Editing a minibinder against a DUF2087 domain-containing protein

The target is a DUF2087 domain-containing protein from Cohnella.

Target sequence: MNKFEERFPVTDRERSDLIQRFFPKGPDGPLSHIPKKEKRKLVVLRHLADTFEPGKRYTEKEVNEALKARFEDHATLRRNLIDYRFMDREPNGSHYWLRTTDAAERGEPERG

Starting minibinder: GLSPEERIETREKAIEALEDIVELSEDLREMLKSGKSSEDAIKRKIRQIKMKVDEFISLVKALQ

In silico complex, binder last:
Amino acid sequence: MNKFEERFPVTDRERSDLIQRFFPKGPDGPLSHIPKKEKRKLVVLRHLADTFEPGKRYTEKEVNEALKARFEDHATLRRNLIDYRFMDREPNGSHYWLRTTDAAERGEPERG
Amino acid sequence: GLSPEERIETREKAIEALEDIVELSEDLREMLKSGKSSEDAIKRKIRQIKMKVDEFISLVKALQ
Repeated sequence: MNKFEERFPVTDRERSDLIQRFFPKGPDGPLSHIPKKEKRKLVVLRHLADTFEPGKRYTEKEVNEALKARFEDHATLRRNLIDYRFMDREPNGSHYWLRTTDAAERGEPERG
Repeated sequence: GLSPEERIETREKAIEALEDIVELSEDLREMLKSGKSSEDAIKRKIRQIKMKVDEFISLVKALQ
């Protein structure tokens, strides 16, 4: 869970309800639209981010193809995934990957 | 028929769909005011609104 998600705690019931609302053809289907309210947007973005493999590096094209299957405006989704710290990228935009945690950024030790 | 609990849930979902219609309509208004959105982007937003209106209608019918 990243620092944005920590500010908007959500129960499993709320998450399930939001996923049904914004993915009306099923959780693996298309997104109806990007929510404006932060809590809802974060739930949607987390759900989409979880479809990418941890530790894998993606080209921009690969990310676009994955997101295009979910929403026509895949560029906005990709930008939001970066802005809300679900994914990271090289400064030149060559490669993208899942962020694993914000704990290191806050100086918190990881537990192994 | 719907149970009392199902009627409450359906009404809540209808209100949520209406909220989504308002949000999407506000987005479309801003896109038109800016003049910077492509024809395709405007068409996509209109389609999103139409889908939510259809969803709203179905929920209201279930309450009748």

All structures and binding effects described here were inferred by computation, not observed in experiments.

Step 1. The edit Q48T replaced Gln48 in the binder's second helix, whose contacts were unknown because the starting design could not be placed reliably on the target. Computed binding rose sharply, making this the best design so far. Thr48 only grazed the target's Ser32, too slight a contact to explain the gain.

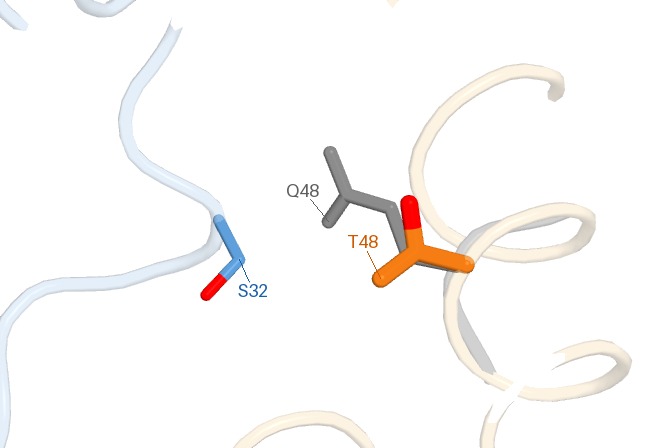
Q48T near the target's Ser32, with the old binder overlaid on the new pose, the old side chain gray, the new one orange and target residues blue. Dashes in these pictures mark polar contacts in a single prediction; the text goes by what most predictions agree on, which may be fewer bonds.

Step 2. D20E and K52E were tried together. Asp20, in the binder's first helix, formed a salt bridge with the target's Arg21 and rested against its His33, while Lys52, in the second helix, brushed Arg21. The modelled interaction became much weaker, and the variant had no dependable placement. This pair alone could not show which edit was responsible.

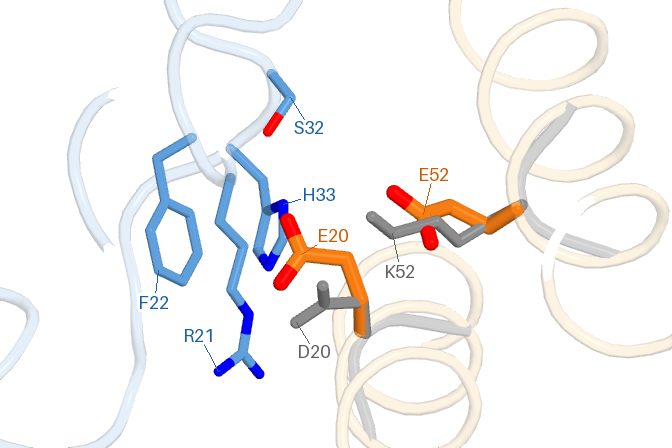
D20E and K52E overlaid on the earlier pose, with the target's Arg21, Phe22, Ser32 and His33.

Step 3. M31A shortened a first-helix methionine that made no consistent contact with the target. Computed binding went down. Alanine made none either, so the contacts did not account for the loss.

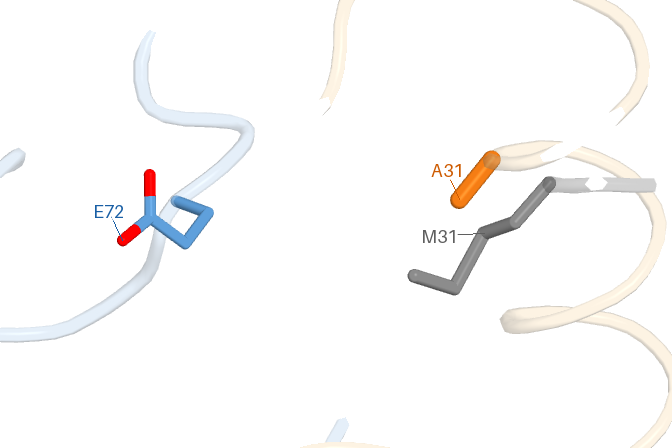
M31A, shown with the target's Glu72.

Step 4. D27F put an aromatic ring in place of the first helix's Asp27, which lightly touched the target's His33 and Lys36. Predicted binding fell steeply, and the binder's position became uncertain. A bulky, uncharged ring may have been a poor neighbour for these polar residues.

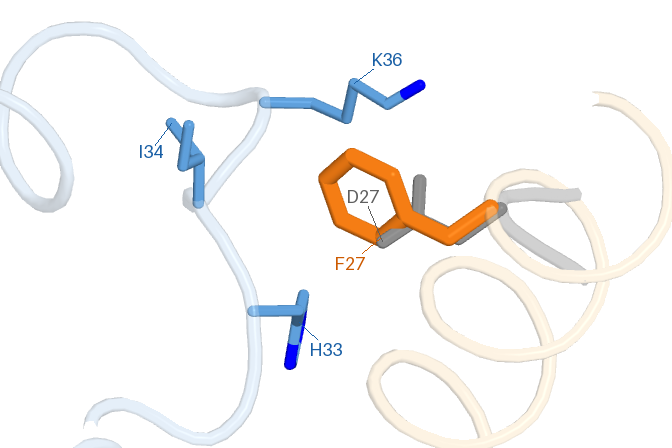
D27F overlaid on the earlier pose, with the target's His33, Ile34 and Lys36.

Step 5. E16L changed a first-helix glutamate that lay against the target's Arg21 and held it through a salt bridge and a backbone hydrogen bond. The modelled interaction weakened. Leu16 kept the packing and the hydrogen bond, and the binder's Thr48 settled against the target's Ser32, but the salt bridge was gone. Losing the charge probably cost more than the new contact returned.

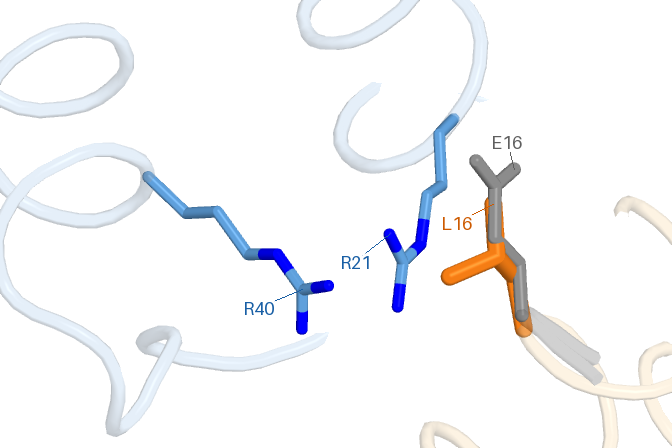
E16L beside the target's Arg21 and Arg40.

Step 6. D20E was tried alone, lengthening the binder aspartate that met the target's Arg21 and His33. Computed binding dropped heavily, and no reliable pose emerged. This edit was therefore enough to produce a loss like that in step 2. Glutamate keeps the charge but adds a methylene group, which suggested that reach mattered here.

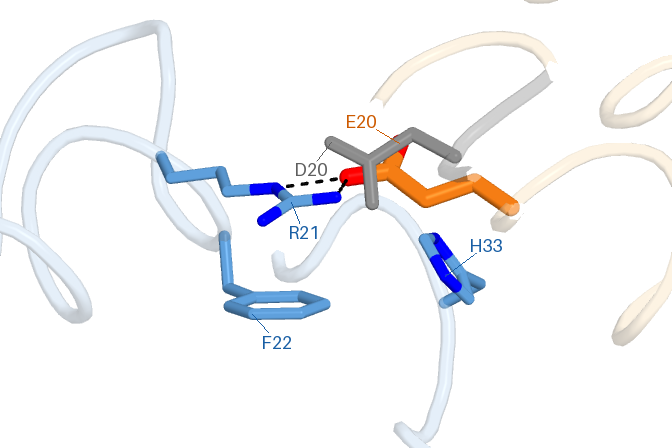
D20E with the target's Arg21, Phe22 and His33.

Step 7. D20Y exchanged the same aspartate, and its salt bridge to the target's Arg21, for tyrosine. The result was a far weaker modelled interaction with no trustworthy placement. Tyrosine lacks the charge and probably needed more room than the site offered.

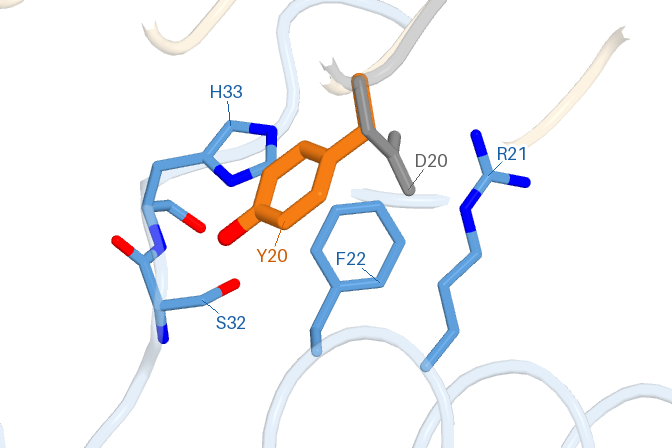
D20Y overlaid on the earlier pose, with the target's Arg21, Phe22, Ser32 and His33.

Step 8. E26Y replaced a first-helix glutamate at the fringe of the target's Lys36. Computed binding went down a long way, although Tyr26 now lay against that lysine. The closer contact may not have made up for removing a negative charge near a positive one.

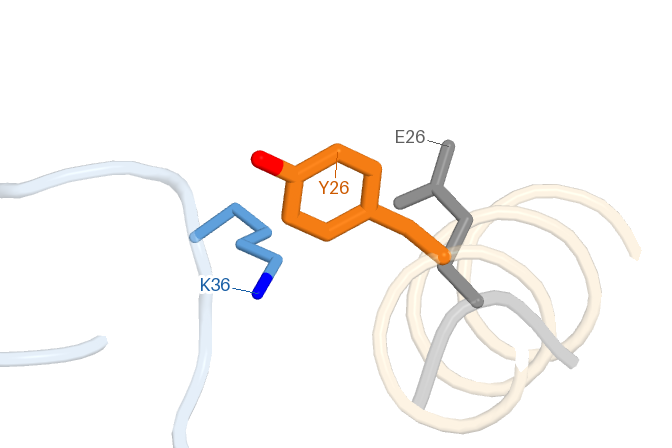
E26Y beside the target's Lys36.

Step 9. E16D and D27E shortened one acidic side chain of the binder and lengthened another. Glu16 had been paired with the target's Arg21, and Asp27 had skimmed its His33 and Lys36. Predicted binding declined. Yet Asp16 kept the same kinds of contact with Arg21, Glu27 pressed against His33 and hydrogen-bonded to the backbone of the target's Ile34, and the binder's Glu19 gained a salt bridge to the target's Lys37. These contacts did not explain the decline, and neither edit could be singled out.

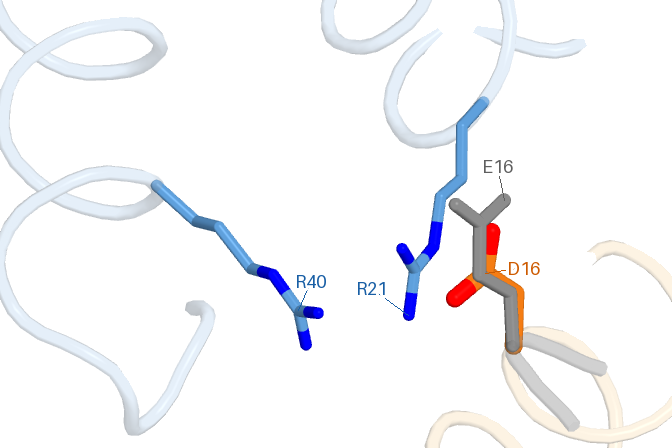
E16D beside the target's Arg21 and Arg40.

Step 10. M31I put a branched side chain at the binder's Met31, which had no lasting target contact. Computed binding was essentially unchanged, and the edit was not carried forward. Ile31 also stayed clear of the target. Since isoleucine was tolerated and alanine was not, hydrophobic bulk here may have supported the binder's own fold.

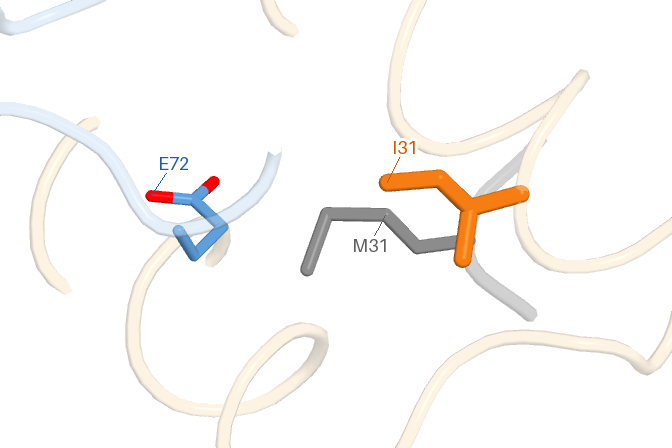
M31I, shown with the target's Glu72.

Step 11. E16D and E19D shortened neighbouring glutamates on the binder's first helix. Both formed salt bridges with the target's Arg21, and Glu19 also bridged to its Arg40. The modelled interaction got weaker. Asp16 now paired with both arginines and the binder's Asp20 nestled against Arg21, but Asp19 scarcely reached either arginine. Lost reach at position 19 was a plausible cause, though E16D could also have contributed.

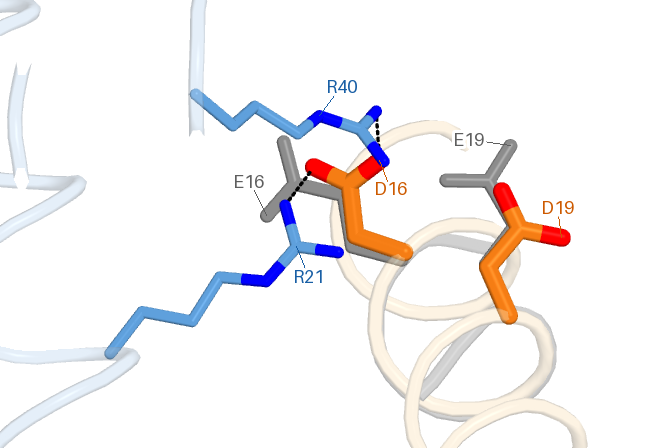
E16D and E19D with the target's Arg21 and Arg40.

Step 12. D20T and K52R altered the binder aspartate held between the target's Arg21 and His33, and the lysine that just reached Arg21. Computed binding plunged, leaving the pose unresolved. Removing the charge of Asp20 was a likely cause, given the earlier edits there, but the effect of K52R was not separated out.

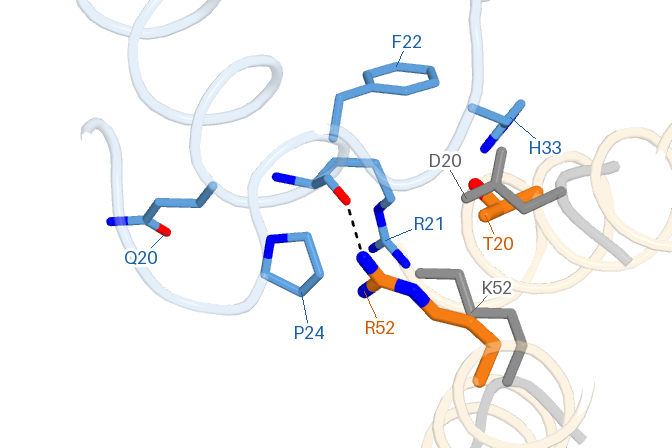
D20T and K52R with the target's Gln20, Arg21, Phe22, Pro24 and His33.

Step 13. E19Y replaced the binder glutamate that bridged the target's Arg21 and Arg40. The modelled interaction weakened greatly, and the binder could no longer be placed with confidence. Together with step 11, this suggested that position 19 needed both charge and length in this pose.

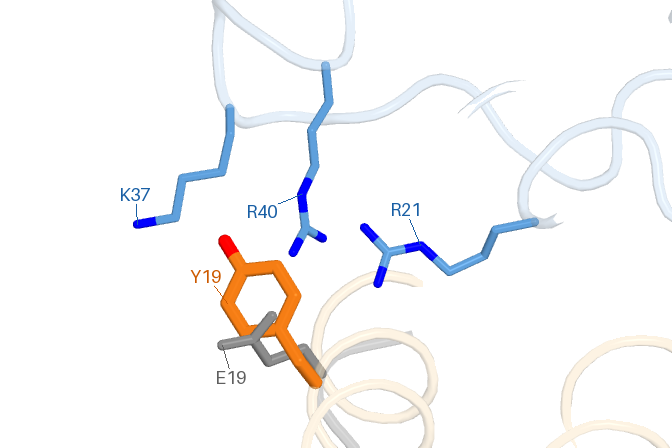
E19Y with the target's Arg21, Lys37 and Arg40.

Step 14. D20Q substituted a longer, neutral amide for the binder's Asp20, the partner of the target's Arg21 and His33. Computed binding went far down, again without a dependable pose. Every replacement tried here had changed the length, the charge or both, so the site appeared to need a short acid.

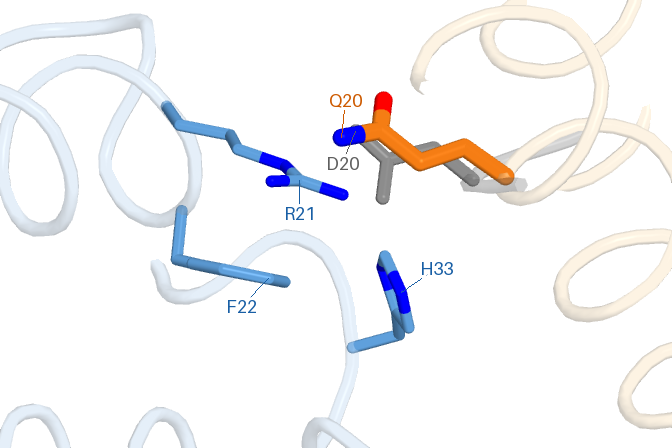
D20Q overlaid on the earlier pose, with the target's Arg21, Phe22 and His33.

Step 15. K45R changed a second-helix lysine that hydrogen-bonded to the backbone of the target's Ser32 and formed a salt bridge with its Glu72. Computed binding went up, and this variant, carrying Q48T and K45R, became the best design so far. Arg45 gave up the hydrogen bond but kept the salt bridge and lay against the target's Phe71. Arginine's flat, charged end probably suited a spot where an acid adjoins an aromatic ring.

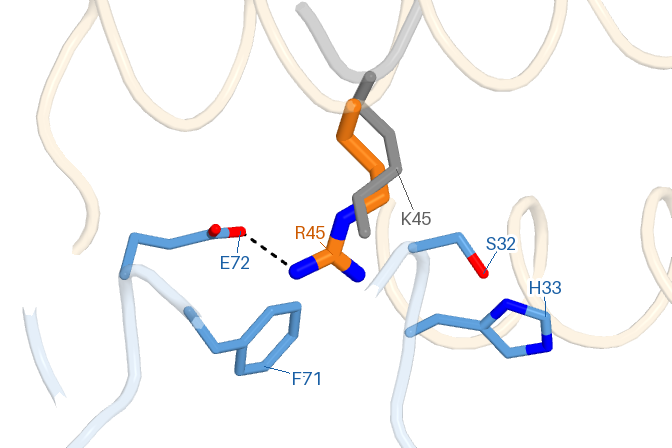
K45R with the target's Ser32, His33, Phe71 and Glu72.

Step 16. T48Q restored the binder's original glutamine where Thr48 had grazed the target's Ser32, and E55W replaced a second-helix glutamate with no regular target contact. The modelled interaction grew stronger, and both edits were kept. Gln48 rested on the target's His33, and Trp55 on its Gln20 and Pro24. The pose also shifted. The binder's Lys13 gained a hydrogen bond to the target's Gln20, its Glu23 a salt bridge to Lys36, and its Arg44 a contact with Glu72. Meanwhile, the binder's Glu16 lost its backbone hydrogen bond to the target's Arg21, and its Glu19 lost the bridges to Arg21 and Arg40. Tryptophan's broad ring may have supplied a new anchor, but neither edit was tested alone.

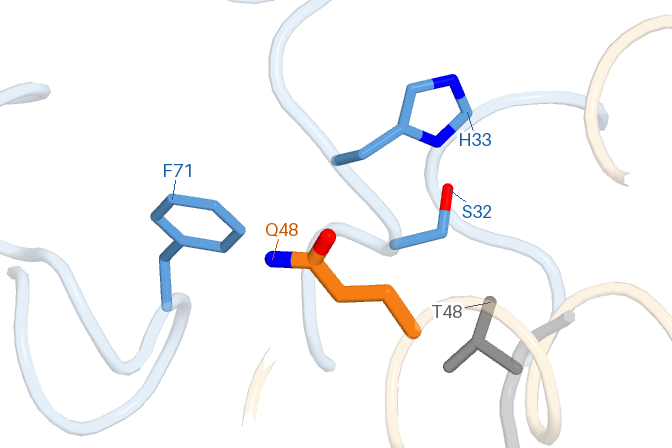
T48Q with the target's Ser32, His33 and Phe71.

The design from step 16 was the best overall, with a confidently modelled interface and far stronger predicted binding than the start. Because position 48 had reverted, it differed from the start only by K45R and E55W.

Final minibinder: GLSPEERIETREKAIEALEDIVELSEDLREMLKSGKSSEDAIKRRIRQIKMKVDWFISLVKALQ

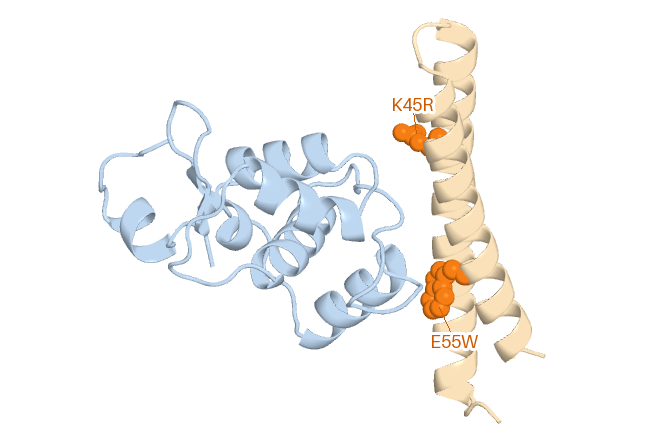
The final complex, with the target pale blue, the binder pale orange and side chains that differ from the start as orange spheres.

The predictions favored a first helix that presented acids to the target's basic residues. The clearest preference was for a short acid at binder position 20, against the target's Arg21 and His33. In the final pose, the binder's Glu23 and Asp27 paired with the target's Lys36, while its Glu16 lay against Arg21, its Leu24 against His33, and its Lys13 hydrogen-bonded to Gln20.

On the second helix, the predictions favored positive side chains near the target's Glu72 and broad packing along its Gln20 to His33 stretch. Arginine was preferred at binder position 45, although the binder's Arg44 and Arg47 made the final contacts with Glu72. The binder's Trp55 covered the target's Gln20 and Pro24, its Met51 met Pro24, Pro30 and Ser32, and its Gln48 met His33. The binder's Lys52 lay against the target's Ser32 and His33 and hydrogen-bonded to the backbone of Arg21, despite the like charge nearby.

The predictions disfavored replacing the binder's Asp20, even with glutamate, as well as leucine at position 16, aromatic rings at 19, 26 or 27, and alanine at 31. All of these were tested before the pose shifted, so they may not hold equally in the final design, especially at position 19.